Designing a minibinder against an archaeal class IV adenylate cyclase

The target is a class IV adenylate cyclase from Archaea: MGKRGFECEIRFLIDDIDKFMKRVNEFNPIVFRKYAFNDVFYIPEQAGEEWVKGFKLLRVRRWIKPVKYSQILFTRVRYVTVKGIPFKHTVYKGGKIEFYRGAFKTAKKIVRDLGFRHWITVKKEWGCLYRLEALEGKILCIEKVKDLGYVGEIEVWGMDLEKIALKMRSLTYKLGIPIDRIEAKPLARIYYEKVLEGRH

The starting binder is: NKEIKEEAEDLRDDAEELYLELKAAGPKAKKLLKQVDKLIDEVEKLIDNMDPKNAKKVLKELKKTFKELQKKYQ

Here is the predicted structure of the unmutated complex.
């Protein structure tokens, strides 16, 4: 299915990757993409609350695998709770907006010239996209984030938030993900709180 | 060392620029592209696994390799 409508996702930390993968394997997972990249997040010099809370996200994504290049990506997100499910809802239909593709050094210069400063870097050492054949072909993303651990994400695209929420509830139930384990904030904010502040 | 890490990151950035030039050059540069790709991976290992005892020596060797590969392209 193509990416139409708004990108909605739930995100959850995975405490026991082996146990979680046993459950995932019941749904005939097919690996169709493996990757590694670092997301280097930037904020303006005078950052307002939408930037600090992660509702506006500007990043230089530096791909490491399978091919080396960088992108400047911008997105606006909302976190919504619909029928008791908290999930990310991208504001732009189509998800992230790409402003540049090329060398990392050039991408960094561009964002600095636009008046942005570096905030944090989230390193995704390993990422894998699974198509779950026995779960309506839904896409499960599992990533190993340096210093944070394993993170799972499930995407549902659509125009109707209530239908998306019902689908998310069904998916989380079938995958054994408790609702209270779903993160209601951007990964960059989670990383900042758990890895950078949590070391204090 | 912070200085050694910054130099390694600069080398990585320079090597990635060569990588992109070689990729744009097409199939003729495929062998050299693979060598630069391997160099970048080795620089990344240095950055991620910085051993204070040997980092400066390893960085010097990687810089030499980069210059040799750059010369082959030009």
């Amino acid at each position: 299915m193509g990416k139409r409508g708004f990108e909605c996702e739930i995100r959850f930390l995975i405490d026991d990757i082996d146990k979680f993968m046993k459950r995932v394997n019941e749904f005939n997972p097919i690996v169709f993409r493996k990757y590694a990249f670092n997301d280097v997040f930037y904020i303006p010099e005078q950052a307002g609350e939408e930037w600090v809370k992660g509702f506006k996200l500007l990043r230089v994504r530096r791909w490491i695998k399978p091919v080396k290049y960088s992108q400047i990506l911008f997105t606006r997100v909302r976190y919504v709770t619909v029928k008791g499910i908290p999930f990310k809802h991208t504001v732009y239909k189509g998800g992230k907006i790409e402003f540049y593709r090329g060398a990392f050094k050039t991408a960094k210069k561009i964002v600095r010239d636009l008046g942005f400063r570096h905030w944090i870097t989230v390193k995704k050492e390993w990422g894998c996209l699974y198509r779950l054949e026995a779960l309506e072909g839904k896409i499960l993303c599992i990533e190993k984030v340096k210093d944070l651990g394993y993170v799972g994400e499930i995407e549902v695209w659509g125009m109707d938030l209530e239908k998306i929420a019902l689908k998310m509830r069904s998916l989380t139930y079938k995958l054994g993900i408790p609702i209270d384990r779903i993160e209601a904030k951007p990964l960059a904010r989670i990383y900042y709180e758990k890895v950078l502040e949590g070391r204090h | 060392n912070k200085e050694i890490k910054e130099e390694a990151e600069d080398l990585r950035d320079d090597a990635e620029e060569l990588y992109l030039e070689l990729k744009a050059a097409g199939p003729k540069a495929k062998k050299l592209l693979k060598q630069v790709d391997k160099l970048i991976d080795e620089v990344e290992k240095l950055i991620d696994n910085m051993d204070p005892k040997n980092a400066k020596k390893v960085l010097k060797e990687l810089k030499k390799t980069f210059k040799e590969l750059q010369k082959k392209y030009q």

All structures and binding effects here are computer predictions, not measurements.

Q: Should I expect changing the binder's arginine 12 to glutamate and leucine 20 to serine to leave binding intact, or change it?

A: Change it, for the worse, the prediction says. In the starting design, our baseline, Arg12 lies against target Arg62 and Phe104 despite nearby positive charge, and Leu20 covers target Gly102 and Ala103. The variant finds no reliable pose, perhaps because shorter, polar side chains give up that packing.

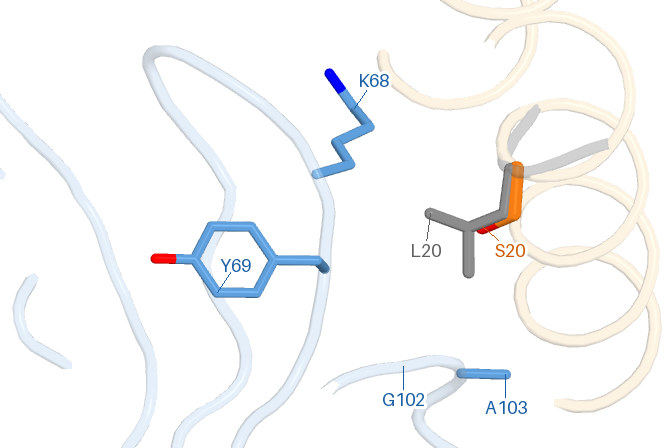
Leucine 20 to serine, overlaid near target Gly102 and Ala103, with the old side chain gray, the new orange and target residues blue. These views use one predicted model apiece and draw its polar contacts as dashes; only those that persist from model to model count as bonds in the text.

Q: Is aspartate 13 to glutamine, with glutamate 16 to tyrosine, likely to harm binding?

A: Yes, likely harmful. These first-helix acids form salt bridges with target Lys108 and Arg62, respectively. Neutral replacements cannot pair charges, which may explain why the variant's placement is uncertain.

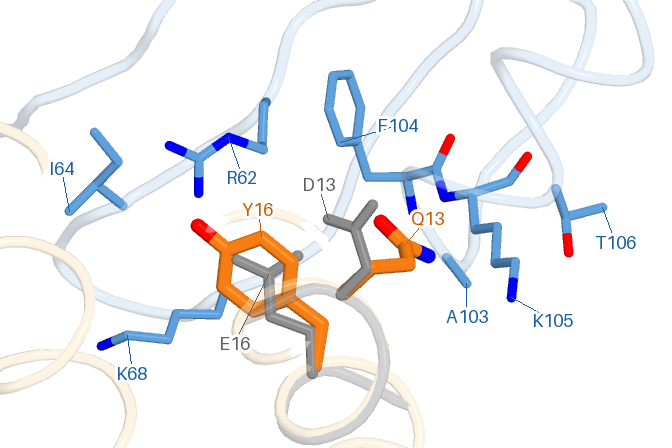
Aspartate 13 to glutamine and glutamate 16 to tyrosine, overlaid near target Arg62 and Phe104.

Q: Up, down, or flat: how do arginine 12 to leucine and glutamate 16 to leucine affect binding?

A: Down, as modelled, with no dependable pose. Leucine might mimic some of Arg12's packing, but it cannot replace Glu16's salt bridge to target Arg62.

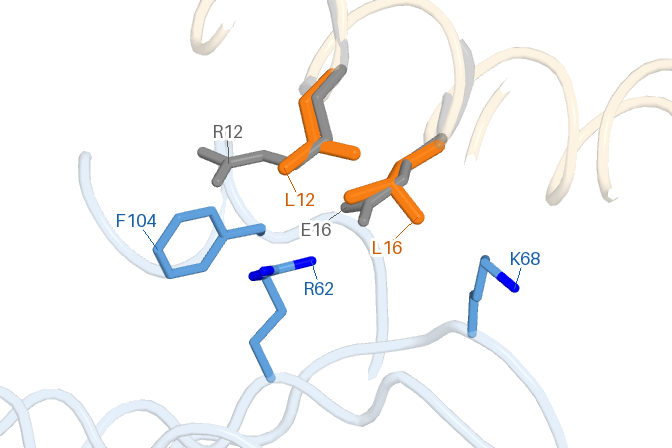
Arginine 12 and glutamate 16 to leucine, overlaid near target Arg62 and Phe104.

Q: Is the variant with glutamate 16 to aspartate and lysine 23 to methionine expected to bind less well than the baseline?

A: No, better binding is predicted, and this becomes the baseline. The shorter Asp16 still pairs with target Arg62. Met23 rests against target Val67, which Lys23 only grazes, and a nonpolar side chain plausibly suits valine better. Either substitution could be responsible.

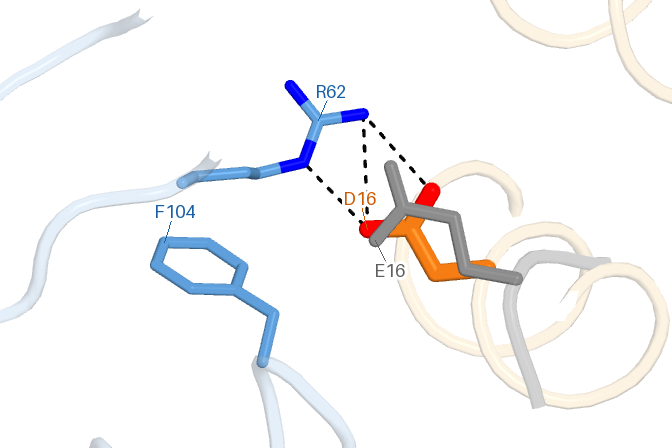
Glutamate 16 to aspartate, beside target Arg62 and Phe104.

Q: Which direction does binding move with methionine 23 to leucine and isoleucine 40 to valine?

A: Upward, by prediction, and both are carried forward. Leu23 keeps the contact with target Val67, and Val40, on the second helix, keeps that with target Lys68. Binder Asp16 and Tyr19 gain hydrogen bonds to the backbone of target Phe104 and Lys68, respectively, suggesting that the more compact side chains let the binder settle closer.

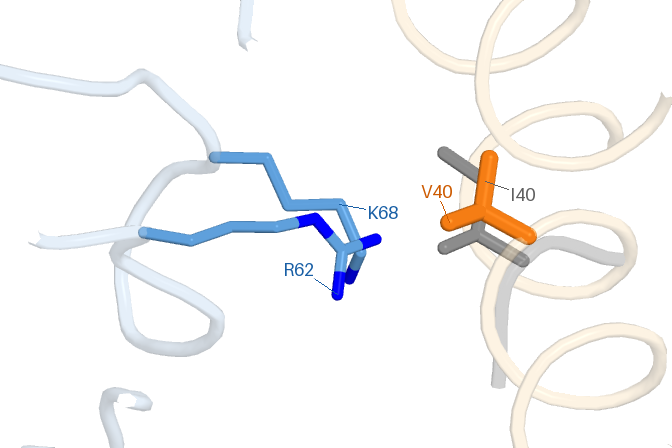
Isoleucine 40 to valine, beside target Arg62 and Lys68.

Q: Is binding preserved with glutamate 42 to glutamine, glutamate 44 to aspartate and methionine 50 to proline?

A: No, it is predicted to fall sharply, and no convincing pose emerges. Only Glu44 has steady baseline contacts, salt bridges to target Arg62 and Lys123. Aspartate keeps that charge, so the contacts offer little explanation; proline might distort the binder's loop.

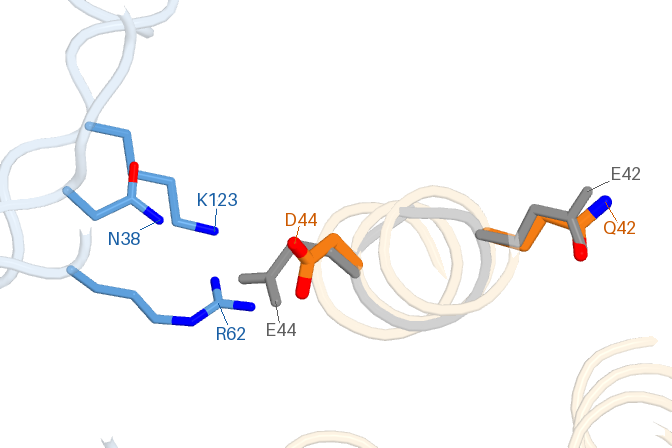
Glutamate 42 to glutamine and glutamate 44 to aspartate, overlaid near target Arg62 and Lys123.

Q: Should I expect leucine 23 to lysine, glutamine 35 to glutamate, aspartate 37 to serine and lysine 56 to arginine to change binding?

A: Yes, expect a change for the worse. Lys23 only brushes target Val67, and Ser37 gives up the salt bridge to target Lys68. The backbone hydrogen bonds from binder Asp16 and Tyr19 vanish, as does binder Asp41's pairing with target Lys65. Positions 35 and 56 make no lasting contact, so a looser hold on the target's loop is the likelier cause.

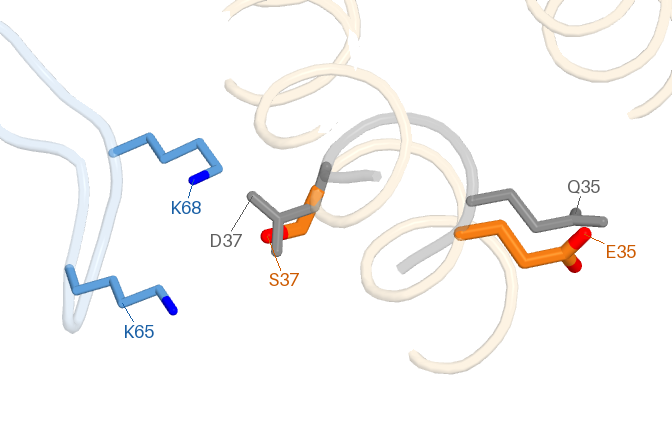
Aspartate 37 to serine and glutamine 35 to glutamate, with target Lys65 and Lys68.

Q: Is aspartate 16 to tryptophan, with glutamate 17 to aspartate, likely to be harmful?

A: Yes, likely very harmful, with no trustworthy pose. Asp16 hydrogen-bonds to the backbone of target Phe104, where a bulky ring may not fit. Glu17 only skims target Ala103 and Lys105, but shortening it could also contribute.

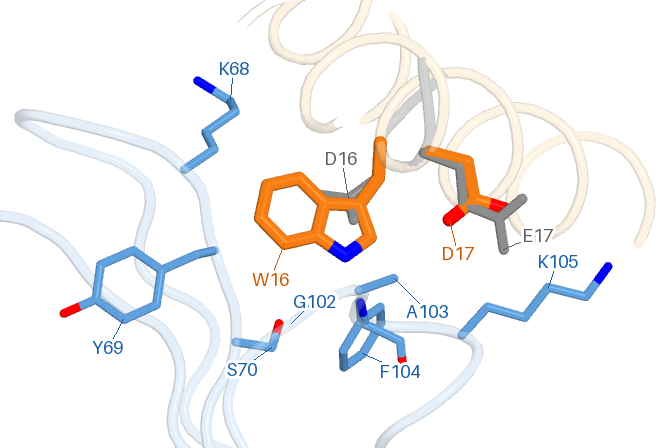
Aspartate 16 to tryptophan and glutamate 17 to aspartate, overlaid near target Ala103, Phe104 and Lys105.

Q: Up, down, or flat: what do leucine 22 to valine, glutamate 44 to aspartate and lysine 60 to asparagine do to binding?

A: Up, in the prediction, making this the baseline. Asp44 pairs with target Arg62 but no longer Lys123, and positions 22 and 60 stay off the interface. Binder Asp16 loses its backbone hydrogen bond and Leu23 its packing on target Val67, so the contacts do not explain the gain. Asp44 is evidently tolerable, which casts suspicion on its earlier companions, Gln42 and Pro50.

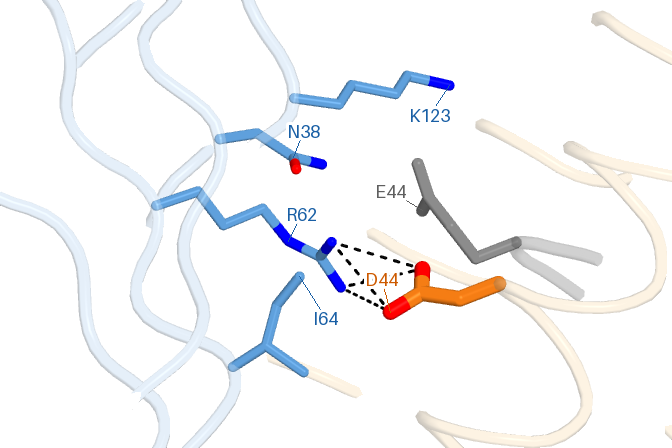
Glutamate 44 to aspartate, beside target Arg62 and Lys123.

Q: Is the variant with alanine 29 to phenylalanine and glutamate 61 to alanine expected to bind less well than the baseline?

A: No, comparable binding is predicted. Neither the loop position 29 nor the third-helix position 61 engages the target, before or after. The baseline stays.

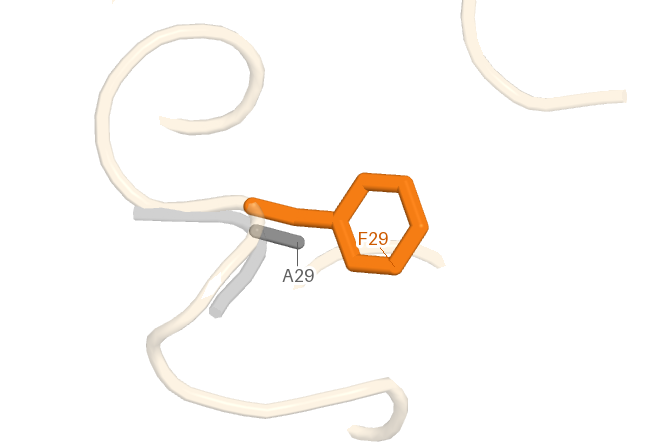
Alanine 29 to phenylalanine, with no target residue close enough to draw.

Q: Which way does binding move with leucine 20 to valine, leucine 23 to methionine and aspartate 44 to glutamate?

A: Steeply downward, as computed, leaving the pose unresolved. Leu20 spans target Tyr69, Gly102 and Ala103, and valine may be too short for that. Leu23 hardly meets target Val67, while Asp44 pairs with target Arg62. Met23 and Glu44 both appear in earlier baselines, but may fit this one less well.

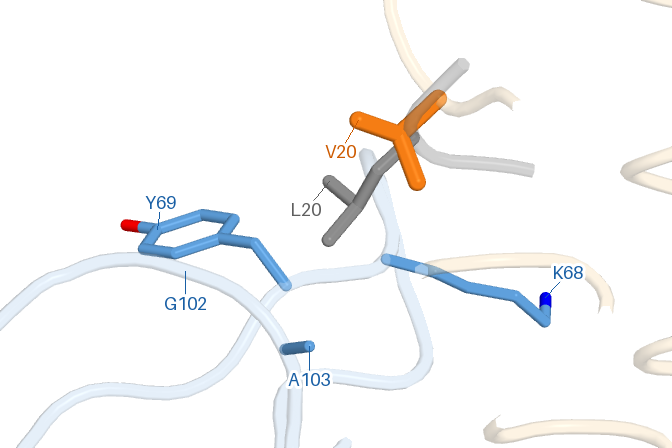
Leucine 20 to valine, overlaid near target Tyr69, Gly102 and Ala103.

Q: Is binding preserved with glutamine 35 to glutamate and lysine 45 to aspartate?

A: No, predicted binding drops greatly and no firm pose is found. Neither baseline residue steadily touches the target, so contacts cannot account for this. Extra negative charge might destabilize the already acidic second helix.

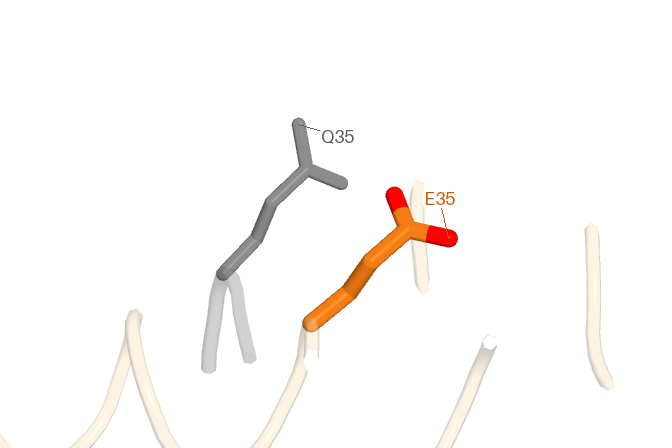
Glutamine 35 to glutamate, with no target residue close enough to draw.

Q: Should I expect arginine 12 to leucine, aspartate 16 to glutamate and leucine 20 to isoleucine to leave binding intact?

A: No, expect it to be much worse. Leu12 still touches target Arg62 but loses Phe104, and Ile20 keeps target Ala103 but loses Tyr69 and Gly102. Glu16 retains the salt bridge to target Arg62 and also leans against it. The lost packing seems the likeliest cost.

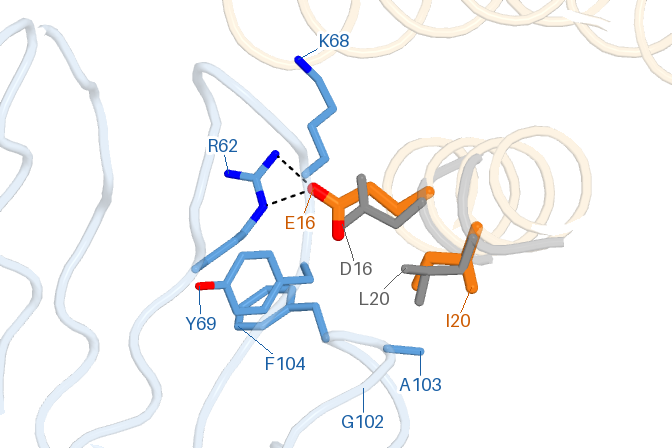
Leucine 20 to isoleucine and aspartate 16 to glutamate, near target Arg62, Tyr69, Gly102 and Ala103.

Q: Are arginine 12 to glutamate, aspartate 13 to serine, aspartate 37 to leucine and aspartate 41 to asparagine likely to harm binding?

A: Yes, likely severely, and the variant cannot be placed with confidence. It removes the charges that pair Asp13 with target Lys108, and Asp37 and Asp41 with target Lys65 and Lys68. It also replaces Arg12, which lies on target Arg62 and Phe104. Any of these could contribute.

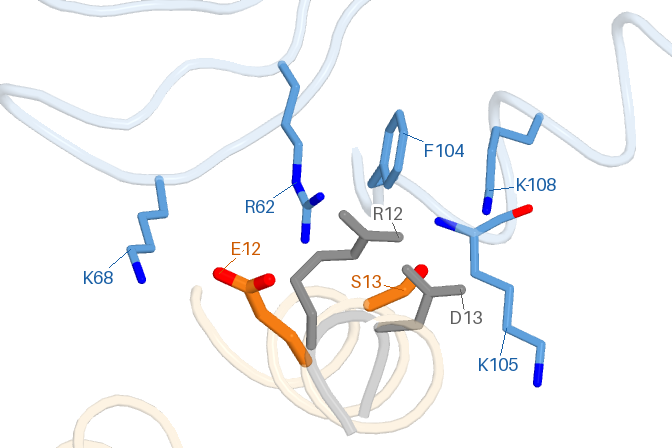
Arginine 12 to glutamate and aspartate 13 to serine, near target Arg62, Phe104, Lys105 and Lys108.

Q: Up, down, or flat: how do leucine 18 to phenylalanine, glutamate 21 to lysine, alanine 29 to phenylalanine and leucine 62 to asparagine affect binding?

A: Up, as modelled, and all join the baseline. None of these binder positions holds a steady target contact, so the effect is presumably indirect. Binder Asp16 trades its salt bridge with target Arg62 for a hydrogen bond to the backbone of target Phe104.

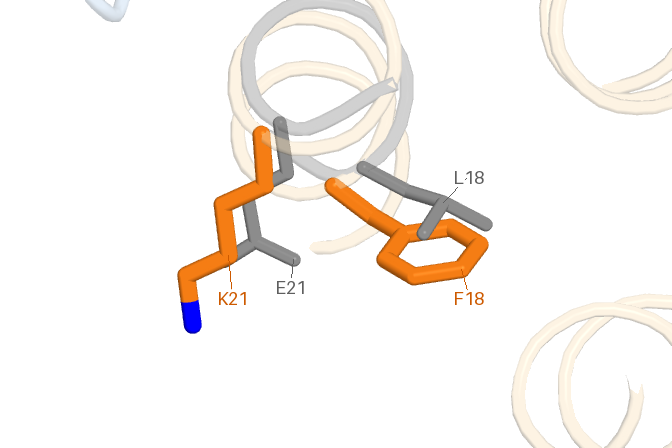
Leucine 18 to phenylalanine and glutamate 21 to lysine, with no target residue close enough to draw.

Q: Is the variant with glutamate 17 to aspartate and aspartate 44 to glutamate expected to bind less well than the baseline?

A: Yes, it is predicted to bind far less well. Glu44 still pairs with target Arg62, but binder Asp41 loses target Lys65, and Asp17 gives up a faint touch on target Thr106. These shifts seem small for such a drop, though the longer acid at 44 may nudge the second helix.

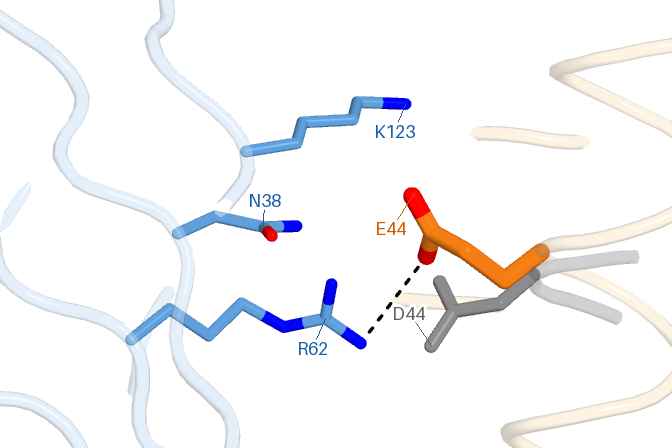
Aspartate 44 to glutamate, beside target Arg62 and Lys123.

Q: Which direction does binding move with glutamate 17 to proline and tyrosine 19 to phenylalanine?

A: Far downward, by prediction, and the binder adopts a different pose. Tyr19 lies against target Val67 and Lys68 and hydrogen-bonds to the latter's backbone, whereas Phe19, lacking the hydroxyl, ends up on target Phe74. Pro17 loses glutamate's light contacts and may kink the first helix, so the blame cannot be assigned.

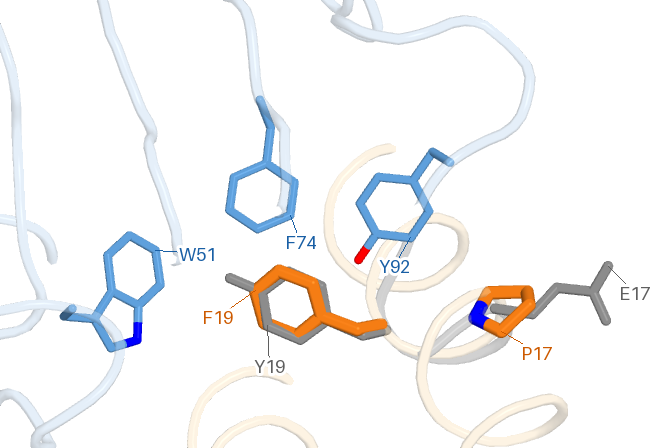
Tyrosine 19 to phenylalanine and glutamate 17 to proline, with the old binder overlaid on the new pose near target Trp51, Phe74 and Tyr92.

Q: Is binding preserved with isoleucine 4 to valine, aspartate 37 to serine, aspartate 44 to glutamine and aspartate 51 to asparagine?

A: No, it is predicted to be reduced. Ser37 and Gln44 make hydrogen bonds in place of salt bridges to target Lys68 and Arg62, respectively, probably a poorer match for those charges. Binder Arg12 also slips off target Arg62, and binder Asp41 loses target Lys65. Positions 4 and 51 remain outside the interface.

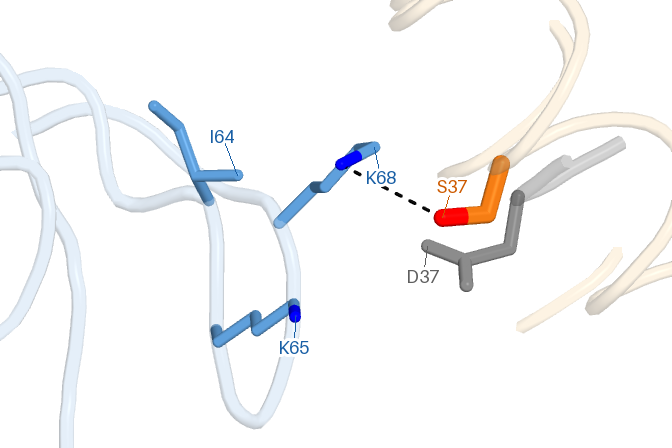
Aspartate 37 to serine, beside target Lys65 and Lys68.

The best design is the baseline that introduced Phe18, Lys21, Phe29 and Asn62, predicted to bind far better than the start and with a confidently modelled interface: NKEIKEEAEDLRDDADEFYLKVLAAGPKFKKLLKQVDKLVDEVDKLIDNMDPKNAKKVLNENKKTFKELQKKYQ

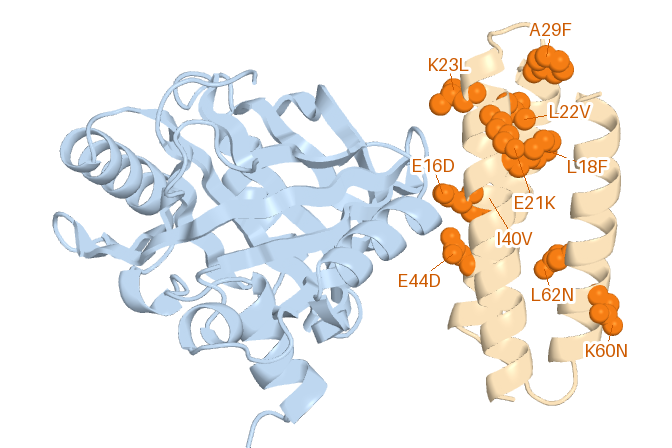
The final complex, with the target pale blue, the binder pale orange and side chains that differ from the start as orange spheres.

Against this positively charged site, the predictions favor acids along the binder's first two helices. Asp13 pairs with target Lys108, Asp14 with target Lys105, Asp37 with target Lys68, Asp41 with target Lys65 and Lys68, Asp44 with target Arg62, and Asp48 with target Lys123. Aspartate is also favored at 16, where it reaches the backbone of target Phe104.

Among these charges, the predictions favor well-fitted packing: binder Arg12 on target Arg62 and Phe104, Tyr19 on target Val67 and Lys68 with its backbone hydrogen bond, Leu20 on target Tyr69, Gly102 and Ala103, and Val40 on target Lys68. A nonpolar residue at 23 accompanies the better designs, although its contact fades.

Because substitutions always come in groups, the cautions are inferences. The predictions argue against neutralizing the interface acids, replacing Arg12 or Glu17, shortening or reshaping Leu20, restoring glutamate at 44 in the later designs, introducing proline, and adding acids to the second helix away from the target.